# Nanobody mutations at the surface of ribonuclease VapC

The surface that this nanobody covered on ribonuclease VapC from Comamonadaceae was a mostly helical patch of methionine, leucine and phenylalanine side chains, bordered by charged residues and loops. All structures and effects described here came from a structural model and remain plausible but untested predictions.

Target sequence: MASPRRQSSHRPPGKDGHVVLVDTHIISELMRRNPDPKVMEWFGRTPSIAVSVVTVDEIVYELSRRAMQPLRQRFDEFLVNIQILDLDYRIARRAGELRGALAAHGIVRHPSDMHIAATAQVHALTLVTRNVREFENCGIPLLNPYGG

Starting nanobody: QVQLVESGGGLVQAGGSLRLSCAVSGRTFRAVAMGWFRQAPGKEREFVAGIDFFGLEIYVADSAKGRFTISRDNAKNSVYLQMDSLKPEDTALYYCAAGVRPLTKFRLRPESFDYWGQGTQVTVSS

A model of the two together, with the target as the first chain:
């Protein structure tokens, strides 16, 4: 009997001390016109979220490249109320270890994804992402808010 | 433990303006949708205006179009209703509402929202 590959957290969202890390793709979805309703409902039920500075870089790059100043202002307001996690030495070292170990097995991953994975691992956070397969071998809990 | 507190109501003459505010507190949810409803005596609660989290989708009832403007400030967890060119027909108890589900043009009814304030009275005299 094949085991399902659902990633579910036993931790209730919104309780004190339970923060989840949200990847760039999820933030991009939240900022679309008519975003996926399941993602938005998950977002509404999950008030304690964090983002990596890597995600901030990627979102601000896109908003600046596209000259979307009003949406950029909305993003800045959103950031006031969430945790922003820096890319420090400990996380950078772990990200290199993850990327290198995967590369030794022929699996090439983008440095940004490994920085995000390492951030989740170092802070013991669930990573919320659509691309669960990109992170399955990183030793972190995963949640796909698009449903499964 | 979610609390919505409205303010800014009062008595104003027809043609005047008021600005309603609603602050959301509580750690158990994020207000993906916010809106304003109103209820005049003897009538059902009716939708006035709604706004999504990033302000990209905004809905305003036909009776308020061109006169009322909804906005939100996510840093302060607050929503606002600027009411201009007020008419006696606008007299009602105005409620702030918040929900975890996204707004659509088909989900602007009271049951689409999860949390409600106590209301602030707006009275427009002739």
């Amino acid at each position: 009997m094949a085991s399902p590959r659902r990633q579910s957290s036993h931790r209730p969202p919104g309780k004190d001390g339970h923060v989840v890390l949200v990847d760039t793709h999820i933030i991009s979805e939240l900022m679309r016109r008519n975003p996926d309703p399941k993602v938005m409902e998950w977002f509404g039920r999950t008030p304690s979220i964090a983002v990596s500075v890597v995600t901030v870089d990627e979102i601000v790059y896109e908003l600046s490249r596209r000259a979307m100043q009003p949406l950029r202002q909305r993003f800045d307001e959103f950031l006031v109320n969430i945790q922003i996690l820096d890319l420090d030495y400990r996380i950078a070292r772990r990200a290199g270890e993850l990327r290198g170990a995967l590369a030794a097995h022929g699996i090439v991953r983008h440095p940004s994804d490994m920085h995000i994975a390492a951030t989740a691992q170092v802070h013991a956070l669930t990573l919320v992402t659509r691309n669960v397969r990109e992170f399955e071998n990183c030793g972190i809990p995963l949640l796909n808010p698009y449903g499964g | 433990q979610v609390q919505l507190v409205e303010s800014g109501g009062g008595l104003v003459q027809a043609g005047g303006s008021l600005r309603l505010s609603c602050a959301v507190s509580g750690r158990t949810f994020r207000a993906v949708a916010m809106g304003w409803f109103r209820q005049a005596p003897g009538k059902e609660r009716e939708f006035v205006a709604g706004i999504d989290f990033f302000g990209l989708e905004i809905y305003v009832a036909d009776s308020a179009k061109g006169r009322f403007t909804i906005s939100r400030d996510n840093a302060k967890n607050s929503v606002y209703l600027q009411m201009d060119s007020l008419k006696p027909e606008d007299t009602a108890l105005y409620y702030c509402a918040a929900g975890v589900r996204p707004l659509t043009k088909f989900r602007l009814r009271p049951e689409s929202f999860d949390y409600w304030g106590q209301g602030t009275q707006v009275t427009v005299s002739s």

Numbering is sequential along each chain, with no antibody scheme applied. Initially, the binder's CDR1 lay against target Met40 to Pro47, and CDR2 reached target Leu30, Met31, Phe43 and Phe78. CDR3 followed the target helix from Pro37 to Arg45.

1. F54G/L56W was expected to hurt badly. In the starting design, binder Phe54 packed against target Leu30, Met31, Arg74 and Phe78, and binder Leu56 against target Leu71. The mutant could not be placed reliably. Glycine probably left a hydrophobic site empty, although the bulky tryptophan could also have interfered.

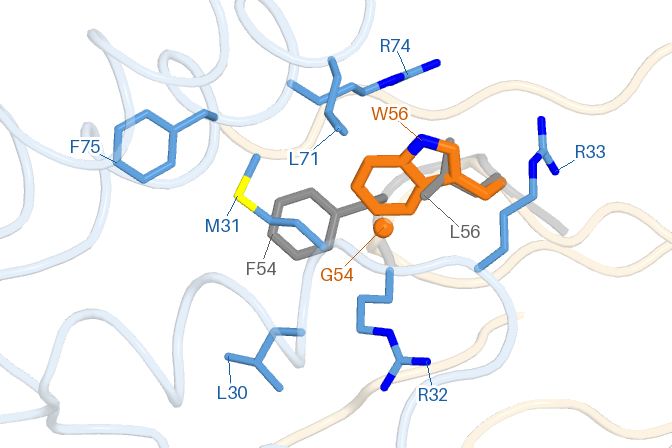
F54G/L56W is laid onto the earlier pose near target Leu30, Met31 and Leu71, with old side chains gray, new ones orange and target residues blue. Throughout, dashed lines are the polar contacts of just the one model drawn; only those that persist from model to model count as bonds in the text.

2. R27F/R101Y was also predicted to hurt severely. Binder Arg27 had grazed target Pro47, while binder Arg101 had rested on target Glu41. With both made aromatic, no convincing pose emerged. Losing positive charge beside that glutamate may have contributed, but neither mutation was tested alone.

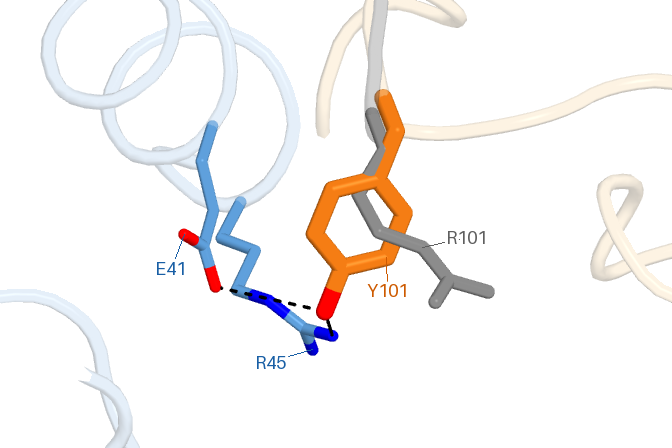
R101Y is shown beside target Glu41 and Arg45.

3. F29A/V32I was expected to help, and became the best design so far. Binder Ala29 brushed target Gly44 and Pro47, as phenylalanine had. Binder Ile32 kept target Met40 and Phe43 and added Gly44. The framework gained packing on target Edge residue Glu77, while CDR3 lost some along its helix. These exchanges did not reveal which mutation helped.

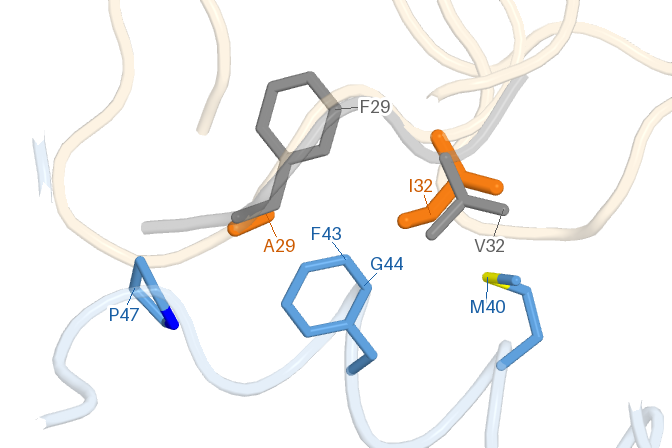
F29A/V32I appears with target Met40, Phe43, Gly44 and Pro47.

4. Adding T28A/V100W was predicted to do considerable harm. Binder Thr28 and Val100 had made only glancing contacts, both around target Arg45, yet the mutant had no dependable pose. Tryptophan may have been too large to lie against the helix, or threonine may have supported the shape of CDR1.

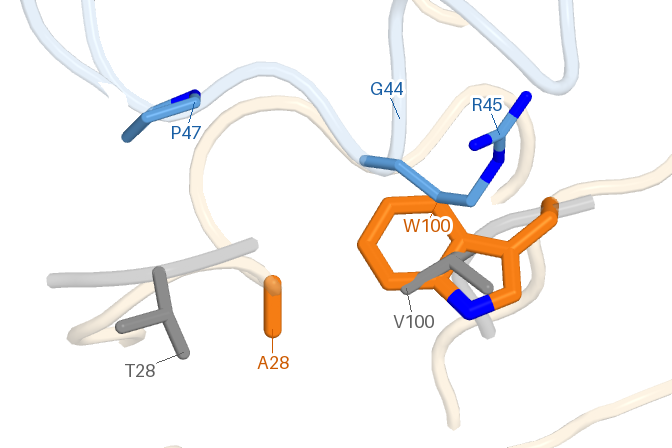
T28A/V100W is drawn with target Gly44, Arg45 and Pro47.

5. R30S/F53Y was expected to hurt greatly. Binder Arg30 had hydrogen-bonded to the backbone of target Phe43, Thr46 and Pro47, and binder Phe53 had sat against target Phe43 and Phe78. The model no longer settled on a complex. Serine was probably too short to replace arginine's bonds, though tyrosine's share could not be separated here.

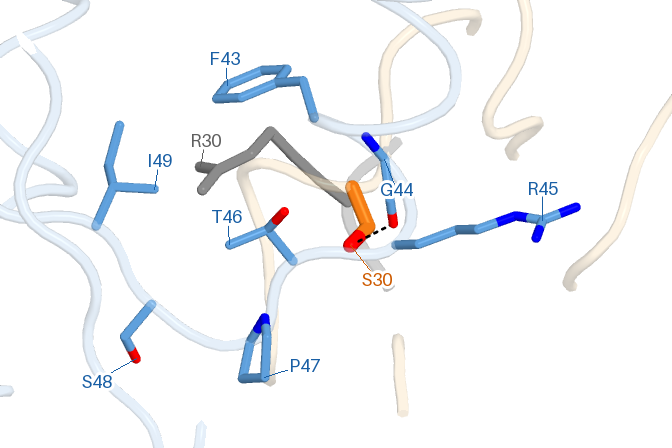
R30S is shown along target Phe43 to Ile49.

6. The reversion I32V was predicted to help, leaving the best design so far with F29A alone. Binder Val32 held target Met40 and Phe43 but released Gly44. Binder Val100 regained target Gly44 and Arg45, and binder Leu56 picked up target Arg32. The smaller side chain apparently left room for CDR3, and the earlier gain could now be traced to F29A.

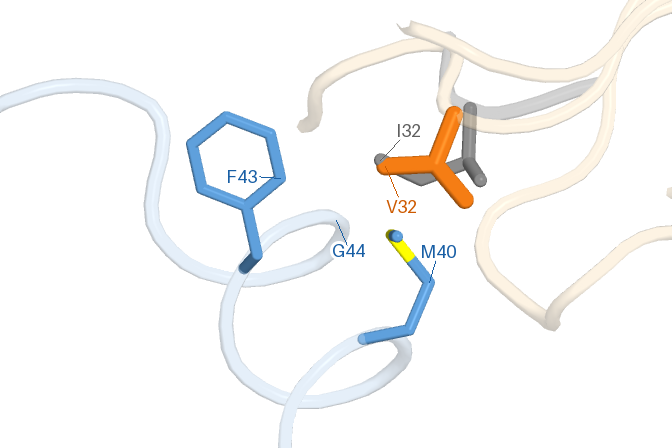
I32V appears beside target Met40, Phe43 and Gly44.

7. For R30F/R101V, the expected harm was large. Binder Phe30 packed against target Phe43, Ile49 and Ile82 and kept the main-chain bond to Gly44, but arginine's other hydrogen bonds disappeared. Binder Val101 lost target Glu41, and neighbouring Pro102 lost target Pro37. New hydrophobic contact seemingly could not offset losses in both loops.

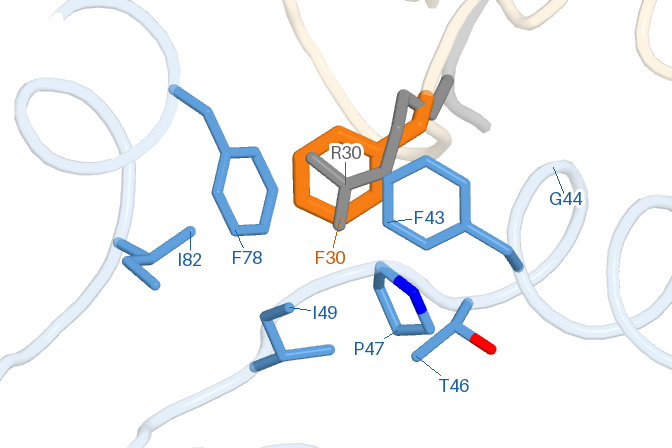
R30F is drawn among target Phe43, Gly44, Ile49 and Ile82.

8. R30W on its own was expected to hurt. Binder Trp30 reached target Ile49, Phe78, Asn81 and Ile82 and still bonded to Gly44 and Thr46, but no longer to the backbone of Phe43 or Pro47. This suggested that arginine's ability to donate hydrogen bonds to several carbonyls mattered more than broader packing.

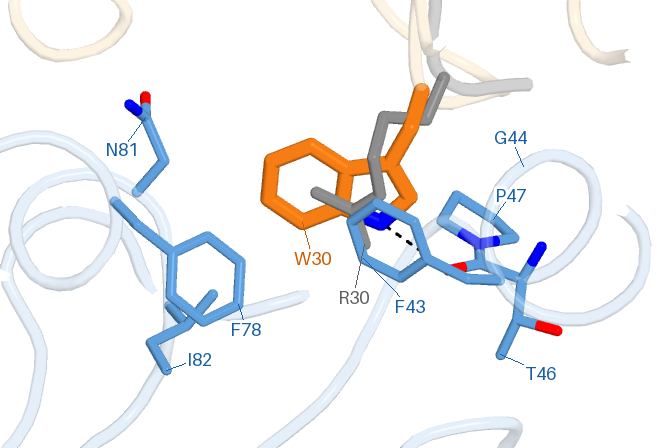
R30W is shown with target Phe43, Thr46, Pro47, Phe78 and Asn81.

9. V32N/F54N was predicted to hurt heavily. Binder Val32 had covered target Met40 and Phe43, and binder Phe54 the site around target Leu30 and Met31. No trustworthy pose remained, plausibly because polar amides would have had to shed water against these greasy surfaces with little in return.

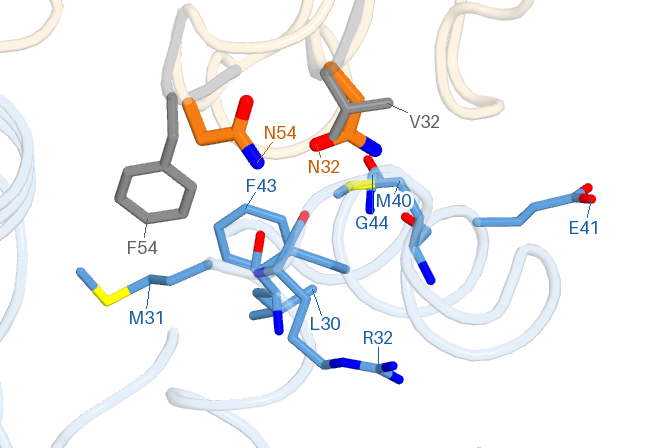
V32N/F54N is overlaid on the earlier pose near target Leu30, Met31, Met40 and Phe43.

10. T28R/A29F was expected to hurt markedly. Binder Arg28 packed on target Pro47, which threonine had only skimmed, and binder Phe29 hardly touched target Gly44. Farther away, binder Glu57 lost its salt bridge to target Arg33. That loss may have mattered, but the local contacts did not explain so large a setback.

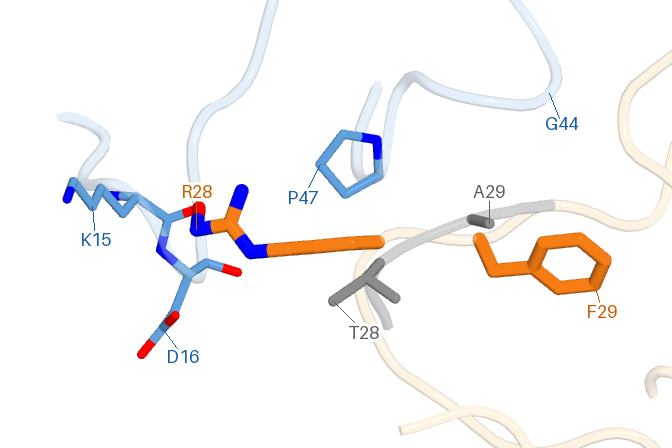
T28R/A29F appears with target Lys15, Asp16, Gly44 and Pro47.

11. The single mutation F54M was predicted to hurt badly. Without the binder's ring against target Leu30, Met31, Arg74 and Phe78, the model found no reliable placement. Methionine is hydrophobic too, so this site probably depended on phenylalanine's flat, rigid bulk.

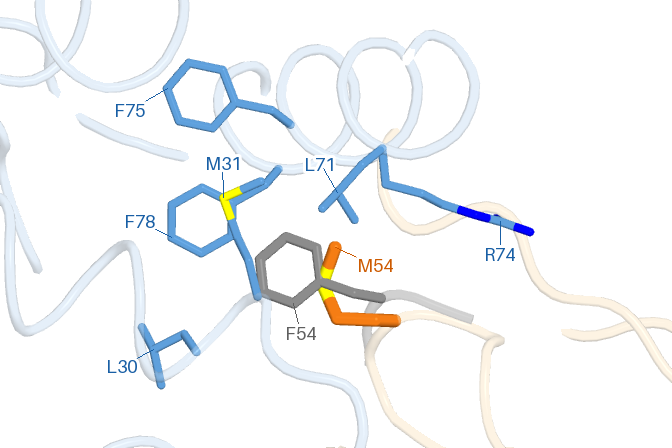
F54M is drawn among target Leu30, Met31, Arg74 and Phe78.

12. A29F/L108R was expected to make little difference and was not kept. Binder position 29 still only brushed target Gly44 and Pro47, and position 108 made no lasting contact either way. Binder Phe54 gained target Leu71 without evident benefit. Tolerance of Phe29 here cast suspicion on T28R in mutant 10, and suggested that alanine's advantage depended on context.

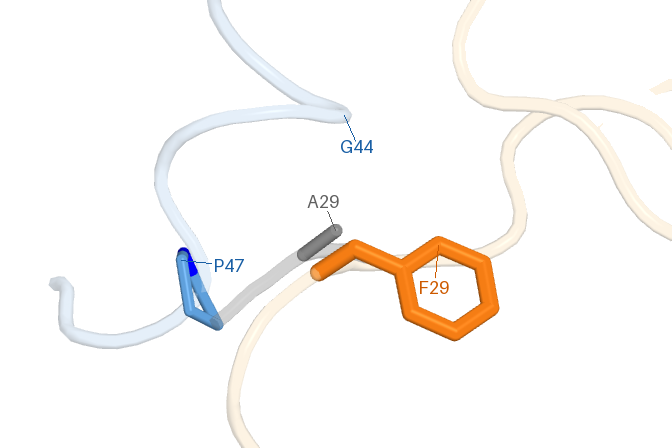
A29F is shown beside target Gly44 and Pro47.

13. With R30E/F53T, severe harm was predicted, and the pose became uncertain. Glutamate at binder position 30 could not donate arginine's hydrogen bonds to the target backbone, and threonine at 53 offered no ring for target Phe43 and Phe78. Either loss might have sufficed.

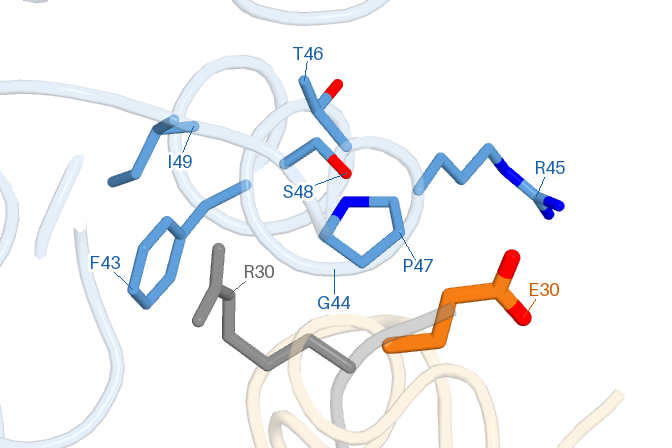
R30E is superimposed on the earlier pose along target Phe43 to Ile49.

14. A29M/V32Q was expected to hurt a great deal. Binder Ala29 had been peripheral, whereas Val32 had sat directly on target Met40 and Phe43. No credible complex was modelled. A longer, polar residue at 32 seemed the likelier cause, echoing mutant 9, though neither mutant isolated it.

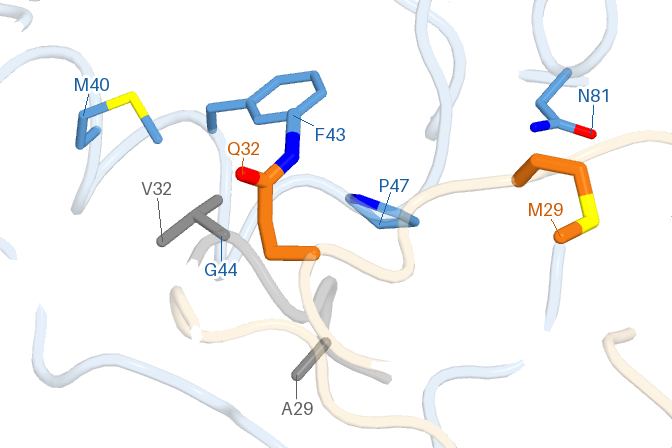
A29M/V32Q appears with target Met40, Phe43, Gly44 and Pro47.

15. D52S/F53Y was predicted to help, and both mutations were carried forward. Binder Tyr53 kept phenylalanine's packing on target Phe43 and Phe78, while binder position 52 had no stable target contact before or after. Binder Glu57 exchanged its salt bridge with target Arg33 for a hydrogen bond to the backbone of target Asn34. The contacts left the gain unexplained, but tyrosine's fit here pointed to R30S as the trouble in mutant 5.

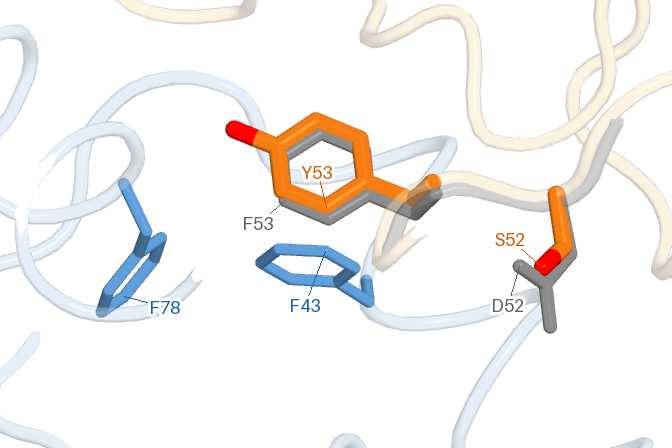
D52S/F53Y is drawn with target Phe43 and Phe78.

16. L56F/E57F was expected to hurt sharply. Binder Leu56 had nestled against target Arg32, Arg33 and Leu71, and binder Glu57 had bonded to target Asn34. The mutant lacked a well-defined pose. Two rings may have crowded this polar loop, and phenylalanine could not replace glutamate's hydrogen bond.

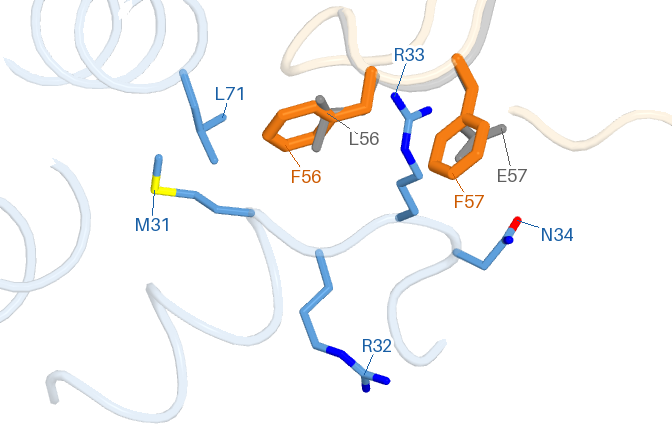
L56F/E57F is laid onto the earlier pose near target Arg32, Arg33, Asn34 and Leu71.

The best design overall was mutant 15, carrying F29A/D52S/F53Y. It was predicted to be far better than the start, with a confidently modelled interface.

Final nanobody: QVQLVESGGGLVQAGGSLRLSCAVSGRTARAVAMGWFRQAPGKEREFVAGISYFGLEIYVADSAKGRFTISRDNAKNSVYLQMDSLKPEDTALYYCAAGVRPLTKFRLRPESFDYWGQGTQVTVSS

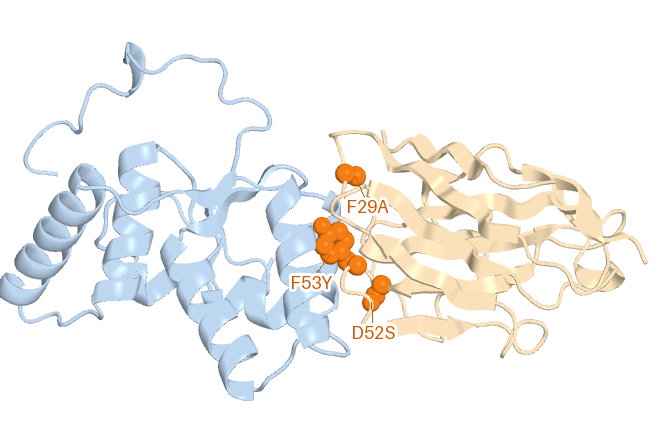
The final complex is shown with the target pale blue, the binder pale orange and the F29A/D52S/F53Y side chains as orange spheres.

For this target, the predictions favored a closely fitted hydrophobic centre: binder Phe54 against target Leu30, Met31 and Phe78, an aromatic ring at binder position 53 against target Phe43 and Phe78, and a compact binder Val32 on target Met40 and Phe43. At the rim, they favored binder Arg30 bonding to the target backbone, and retained binder Leu56 and Glu57 along the loop around target Arg33, with CDR3's Val100, Arg101 and Pro102 along the helix. Gains came from alanine at peripheral binder position 29 and from Ser52 paired with Tyr53. The clearest things to avoid in the binder were replacing Phe54 or Arg30 and enlarging Val32. Paired mutations also argued, less directly, against polar residues in the centre and extra bulk at binder positions 28, 56, 57 and 100.